The starting design was a 91-residue minibinder against a thioesterase domain-containing protein from Sulfoacidibacillus. All structures and binding effects described here were computed, not measured.

Target sequence: MNMTKSRSTIRVRYQETDQMSVAWHGNYVQWFEVARTDWLRMENLSYRDLEDGGIMLPVLRVGCEYLHSAHYDDLLYVDAMIKEYNGLRLTFSYSVLLADGEKLLATGETEHVFTDRSLKPIRLVRSAPHIHRLLLGDE

Starting binder: GEKEEKIYEKLNELLKAYKRGEKSADEVVDEMLEILKNAKLPGKVRFLAKHIGGGMIALAYASLKKRKLSEEQMKAELKREVEFLIKYINQ

This is the structural model for those sequences.
Amino acid sequence: MNMTKSRSTIRVRYQETDQMSVAWHGNYVQWFEVARTDWLRMENLSYRDLEDGGIMLPVLRVGCEYLHSAHYDDLLYVDAMIKEYNGLRLTFSYSVLLADGEKLLATGETEHVFTDRSLKPIRLVRSAPHIHRLLLGDE
Amino acid sequence: GEKEEKIYEKLNELLKAYKRGEKSADEVVDEMLEILKNAKLPGKVRFLAKHIGGGMIALAYASLKKRKLSEEQMKAELKREVEFLIKYINQ
């Protein structure tokens, strides 16, 4: 399986925090999306490239555990890697860390399915064999 | 699992009821707190994307429980989370 790990850098913005400078809880899911997008781009599988080729990757399920607060102007690392891939479904795992000292703030996962533009599930071994091999970590 | 998913679904429906004007924010928060207190949900949440609003409310509650909040403070914080989330949900 492809063992690539990406690291995205995010600065917590004022608009992402409450009146006590604490980031609101939904941001973690959005930060997962940033990290996943960066992972895909790093692997030359950007969402734009996939969609230009008629391949969609909708989210089916989200998992998250909130451990510690992030605050306005914190610098964060969001690490992403593949947790599981079976030719149809792809699961990412994420870690959200405070960049200073790499304290773990949250963990997460997202589960996706490859589809055509009509959101009908497809198997990459047939539809895009090069991408299938890349996600398996072949060659 | 499946019983937690029904909780996320119920929370999500309350968010939709608020967005549609069928319930006030205070009514929705009161009902959500009743559901969440009784549900004993785990700190790790995992939900179907179609119930994302409910899942995010459950996540917020799990986090807020770690703080020593009065009941009124908990209601106020959850109400803020509801207000942030309504722009992201569909009917």

The binder's strand paired with a target strand, making backbone hydrogen bonds from Val45, Phe47 and Ala49 to target Cys64, Val62 and Leu60. Beside it, the binder's third and fourth helices met target Trp24, His25 and Tyr66. All substitutions below were in the binder.

## Round 1

Arg80Ala/Glu83Lys/Phe84Tyr was predicted to bind far more weakly than the starting design. In the fourth helix, Phe84 had rested against target Trp24, Arg80 had grazed target Gln19, and Glu83 had made no lasting contact. The variant could not be placed reliably, leaving the cause open.

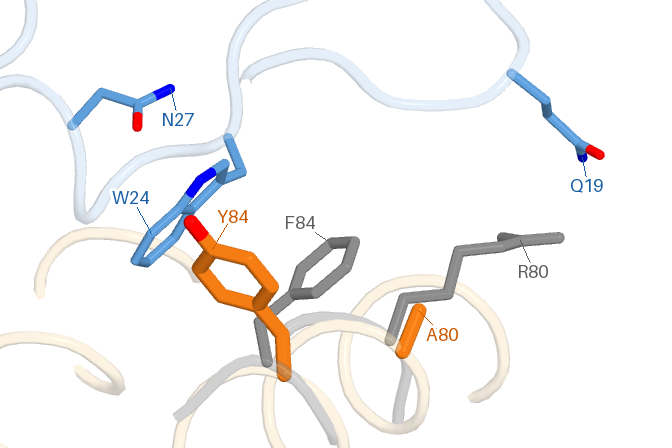
Phe84Tyr and Arg80Ala overlaid on the earlier pose near target Gln19, Trp24 and Asn27, with old side chains gray, new ones orange and target residues blue. Dashes in these pictures mark polar contacts in a single prediction; the text goes by what most predictions agree on, which may be fewer bonds.

## Round 2

In the Leu59Phe/Ser63Val/Glu81Met variant, the modelled interaction was greatly weakened, and no convincing pose emerged. Leu59 had packed against target Cys64 and Tyr66, while Ser63 and Glu81 had both hydrogen-bonded to target His25. Valine and methionine cannot readily replace those bonds, which may have contributed.

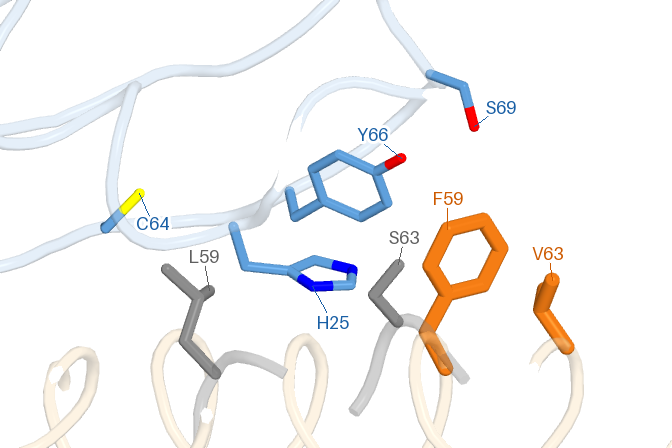
Leu59Phe and Ser63Val overlaid on the earlier pose near target His25, Cys64 and Tyr66.

## Round 3

With Glu77Ile/Arg80Val/Glu81Lys in place, the binder was expected to bind worse. Ile77 removed a like-charge pairing with target Asp18, which binder Arg67 now engaged in a salt bridge, and Val80 made no lasting contact. However, Lys81 lost the hydrogen bond to target His25, and both it and binder Ala60 shifted onto target Trp24. Loosening the hold on the histidine probably outweighed the better charge pairing.

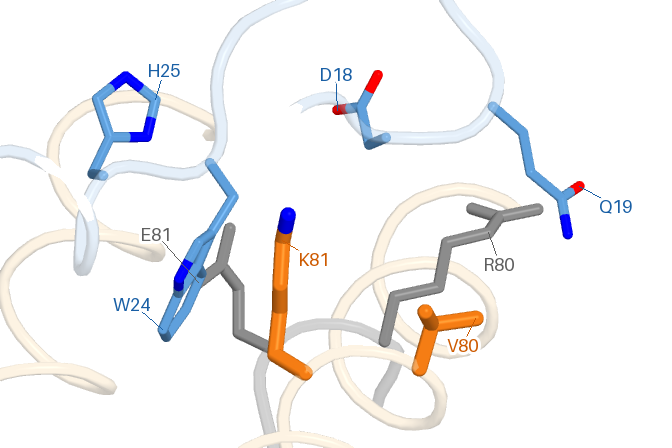
Glu81Lys and Arg80Val with target Asp18, Gln19, Trp24 and His25.

## Round 4

The predicted effect of Arg46Asn/Ala49Val was strongly negative, with no dependable pose. Arg46 had lain across the target strand and formed salt bridges with target Glu109 and Glu111. Asparagine may have been too short to cover that surface, or branched valine may have crowded the spot where Ala49 met target Val59 and Leu60.

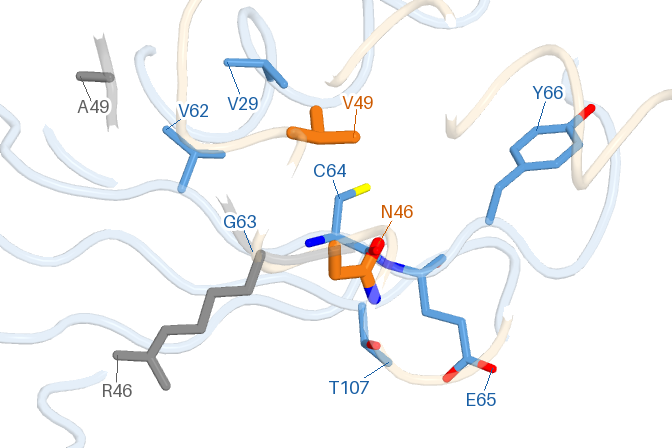
Arg46Asn and Ala49Val overlaid on the earlier pose near target Val29 and Val62 through Tyr66.

## Round 5

Relative to the starting design, Leu64Ser/Arg67Lys sharply weakened the computed association, and the binder's position became uncertain. Leu64 had made no stable target contact and Arg67 had only brushed target Met20, so the contacts did not explain the result. Leu64 may have supported the binder's own fold.

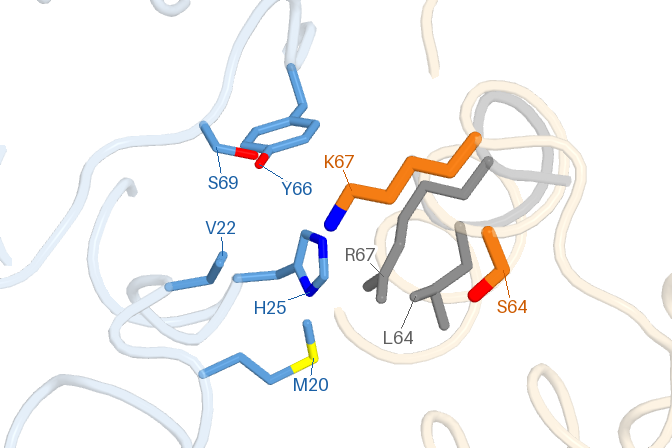
Arg67Lys and Leu64Ser overlaid on the earlier pose near target Met20, Val22 and His25.

## Round 6

Leu48Ile/Ala60Glu was predicted to bind much more weakly and gave no credible pose. Leu48 had leaned on target Arg61, and Ala60 had sat against target His25. A long, charged glutamate may not have fitted where a methyl group had, though the two changes were not separated.

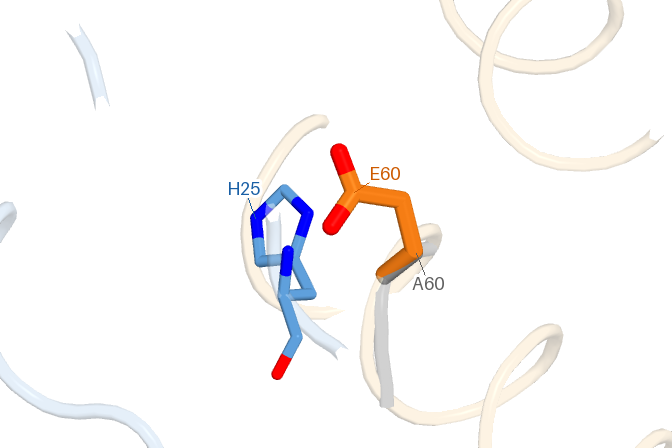
Ala60Glu overlaid on the earlier pose beside target His25.

## Round 7

In the Arg46Tyr/Arg80Ala/Glu83Lys variant, the modelled interaction was strengthened, and all three substitutions were carried forward as the current lead. Tyr46 gave up arginine's salt bridges but also its like-charge pairing with target Arg61. It lay across target Arg61, Val62, Gly63 and Glu109 and hydrogen-bonded to target Glu111. A neutral ring with a polar tip plausibly suited this flat patch of mixed charge.

Ala80 settled against target Trp24, binder Leu59 gained contact with target Glu65, and Lys83 stayed off the interface. The changes at 80 and 83 had also appeared in round 1, so their effect could not be read apart from their companions.

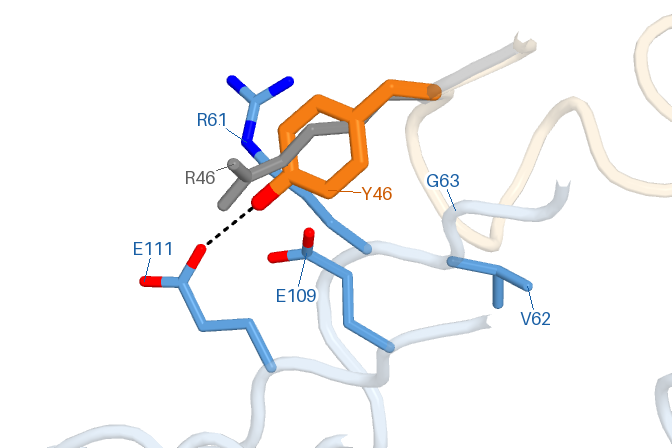
Arg46Tyr with target Arg61, Val62, Gly63, Glu109 and Glu111.

## Round 8

With Leu64Tyr/Phe84Tyr in place, the binder was expected to bind far worse than the current lead and could not be positioned reliably. Phe84 had packed against target Trp24 and Gly26. Leu64 had no stable contact, yet this was the second large loss involving it, consistent with a structural role.

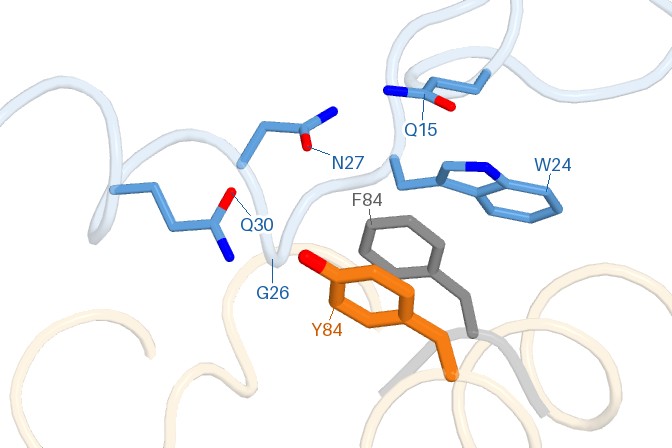
Phe84Tyr overlaid on the earlier pose near target Trp24, Gly26 and Asn27.

## Round 9

The predicted effect of Leu48Asp/Tyr88Phe was positive, and both substitutions joined the current lead. Asp48 only skimmed target Leu60 and Arg61, whereas leucine had packed against the arginine. Phe88 rested on target Gln30 as tyrosine had. These contacts did not account for the gain, although a negative charge near target Arg61 may have helped.

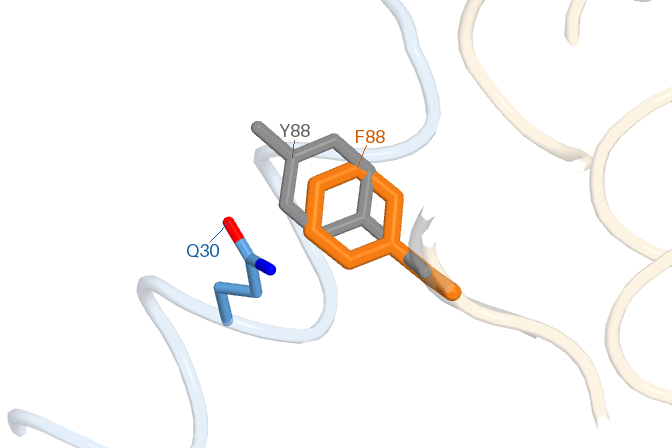
Tyr88Phe beside target Gln30.

## Round 10

Relative to the current lead, Leu59Ile/Phe84Tyr weakened the computed association. Ile59 kept target His25 and Cys64 but no longer reached Glu65 or Tyr66. Binder Val45 also lost its packing on target Cys64, as did binder Met56 on target His25. Tyr84 traded contact with target Gly26 for a hydrogen bond to target Asn27. Isoleucine, which branches nearer the backbone, may have filled leucine's space poorly.

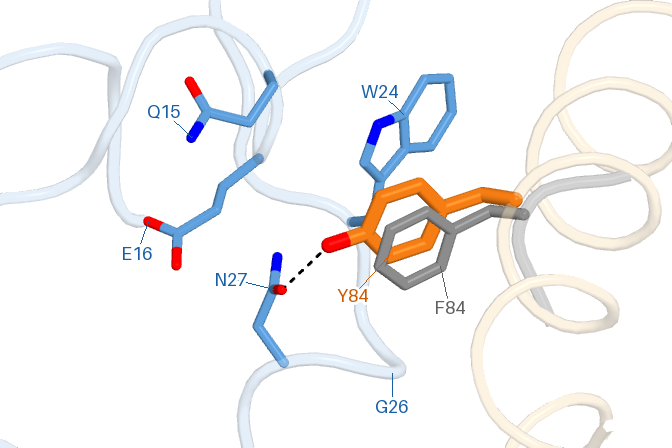
Phe84Tyr with target Trp24, Gly26 and Asn27.

## Round 11

Asp48Glu/Glu81Lys/Leu85Pro was predicted to bind far more weakly than the current lead. Glu48 behaved much like aspartate, but Lys81 lost the hydrogen bonds to the side chain and backbone of target His25. As in round 3, a salt bridge between binder Arg67 and target Asp18 did not compensate. Pro85 lost a slight contact with target Gly26 and may have distorted the fourth helix, while binder Ile52 and Leu59 also lost packing.

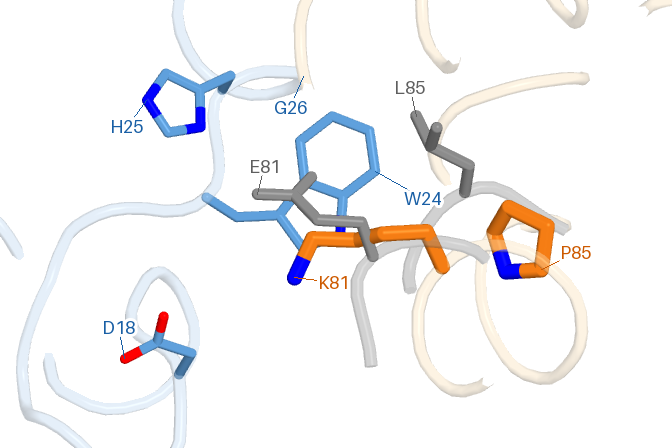
Glu81Lys and Leu85Pro with target Asp18, Trp24, His25 and Gly26.

## Round 12

In the Phe47Lys/Ile52Glu/Ala80Glu variant, the modelled interaction was severely weakened, with no trustworthy pose. The original residues had packed against target Val62, Val29 and Trp24, respectively. Putting charges on these nonpolar surfaces was probably costly, since charged groups resist being shielded from water.

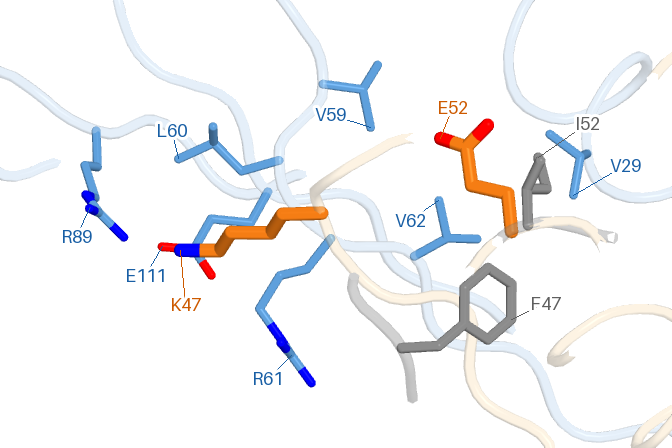
Phe47Lys and Ile52Glu overlaid on the earlier pose near target Val29 and Val62.

## Round 13

With Gly43Asn/Phe47Tyr/Ala49Glu in place, the binder was expected to bind much worse, and its placement was unresolved. Gly43 had only brushed target Cys64, but Phe47 and Ala49 had both packed against and paired with the target strand. A hydroxyl near target Val62 or a larger side chain near target Val59 and Leu60 could have disturbed that pairing.

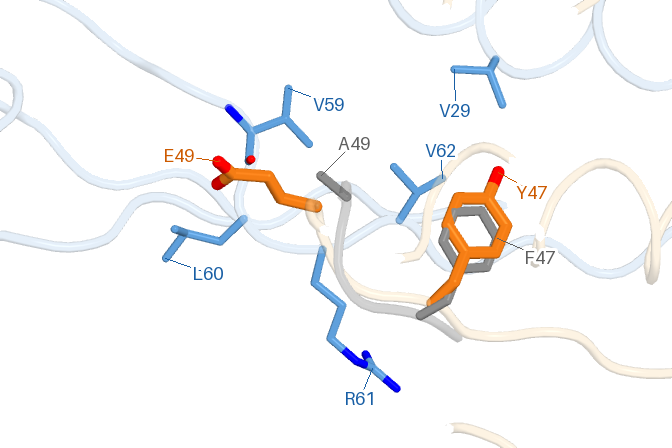
Phe47Tyr and Ala49Glu with target Val59, Leu60 and Val62.

## Round 14

The predicted effect of Asp48Leu/Leu59Ile was negative. Leu48 regained its packing on target Arg61, but binder Glu5 lost its salt bridge to that arginine. Ile59 again fell short of target Glu65 and Tyr66, and binder Val45 and Ile52 lost packing on target Cys64 and Val29. The echo of round 10 suggested that leucine fitted position 59 better, though the change was never tested alone.

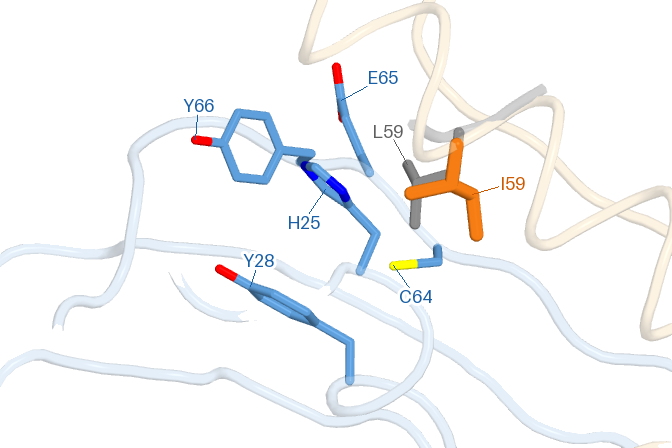
Leu59Ile with target His25, Cys64, Glu65 and Tyr66.

## Round 15

Relative to the current lead, Ile52Met/Ser63Trp/Arg67Leu weakened the computed association. Met52 kept target Val29 and added Val62, while Leu67 lost light contacts with target Met20 and Val22. Trp63 still lay against target His25 and Tyr66 but lacked serine's hydrogen bond to the histidine. Its bulk may have pushed the third helix away, since binder Lys66 lost its bond to the backbone of target Tyr66.

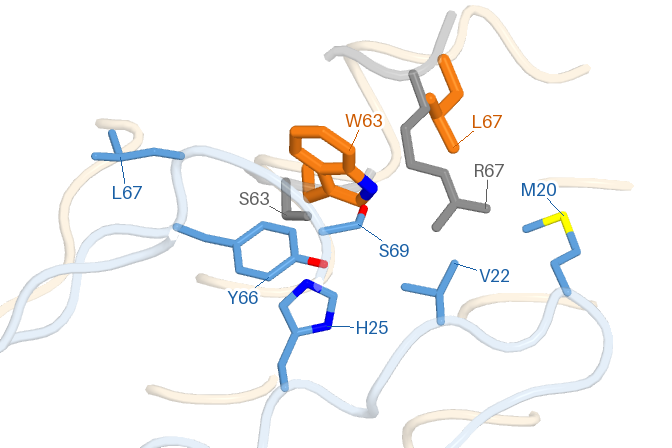
Ser63Trp and Arg67Leu with target Met20, Val22, His25 and Tyr66.

## Round 16

Phe84Tyr/Phe88Tyr was predicted to bind about as strongly as the current lead, which was retained. Both rings kept their packing, and the hydroxyls added hydrogen bonds to target Asn27 and Gln30, perhaps only replacing bonds to water. Tyr84 was tolerated here, so it could not simply be blamed for the earlier losses.

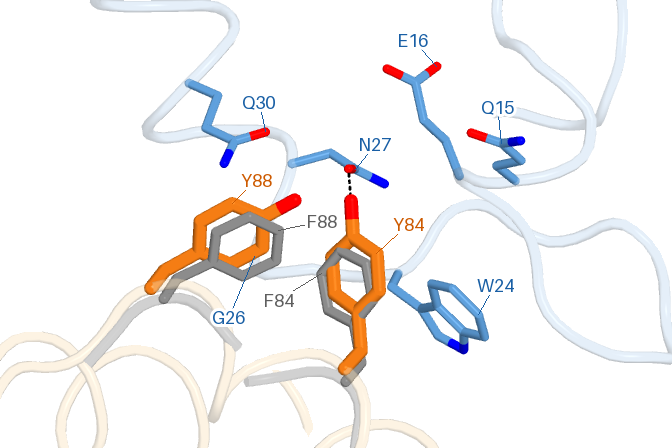
Phe84Tyr and Phe88Tyr with target Trp24, Gly26, Asn27 and Gln30.

## The resulting design

The best design came from round 9 and carried Arg46Tyr/Leu48Asp/Arg80Ala/Glu83Lys/Tyr88Phe. It was predicted to bind better than the start, with a confidently modelled interface.

Final binder: GEKEEKIYEKLNELLKAYKRGEKSADEVVDEMLEILKNAKLPGKVYFDAKHIGGGMIALAYASLKKRKLSEEQMKAELKAEVKFLIKFINQ

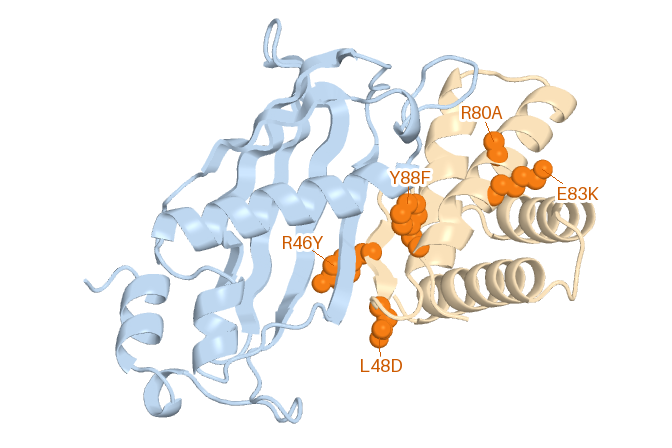
The final complex, with the target pale blue, the binder pale orange and side chains differing from the start as orange spheres.

## What the target wants

The predictions favored a binder strand paired with target Leu60 through Cys64, with Val45, a nonpolar ring at 47 and a small residue at 49. Tyr46 covered the mixed charges of target Arg61, Glu109 and Glu111, with Asp48 nearby.

Around target His25, they favored binder Ser63 and Glu81 for hydrogen bonds, a small Ala60, and Leu59 reaching across to target Tyr66. Binder Ile52 covered target Val29, Ala80 and an aromatic ring at 84 met target Trp24, and another ring at 88 met target Gln30. Phenylalanines and tyrosines fared similarly when 84 and 88 changed together.

Since substitutions always came in groups, individual preferences remain inferences. The predictions argued against losing the hydrogen bonds to target His25, putting charges on nonpolar contacts, enlarging binder residues 49, 60 or 63, placing proline in the fourth helix, and replacing binder Leu59 or Leu64.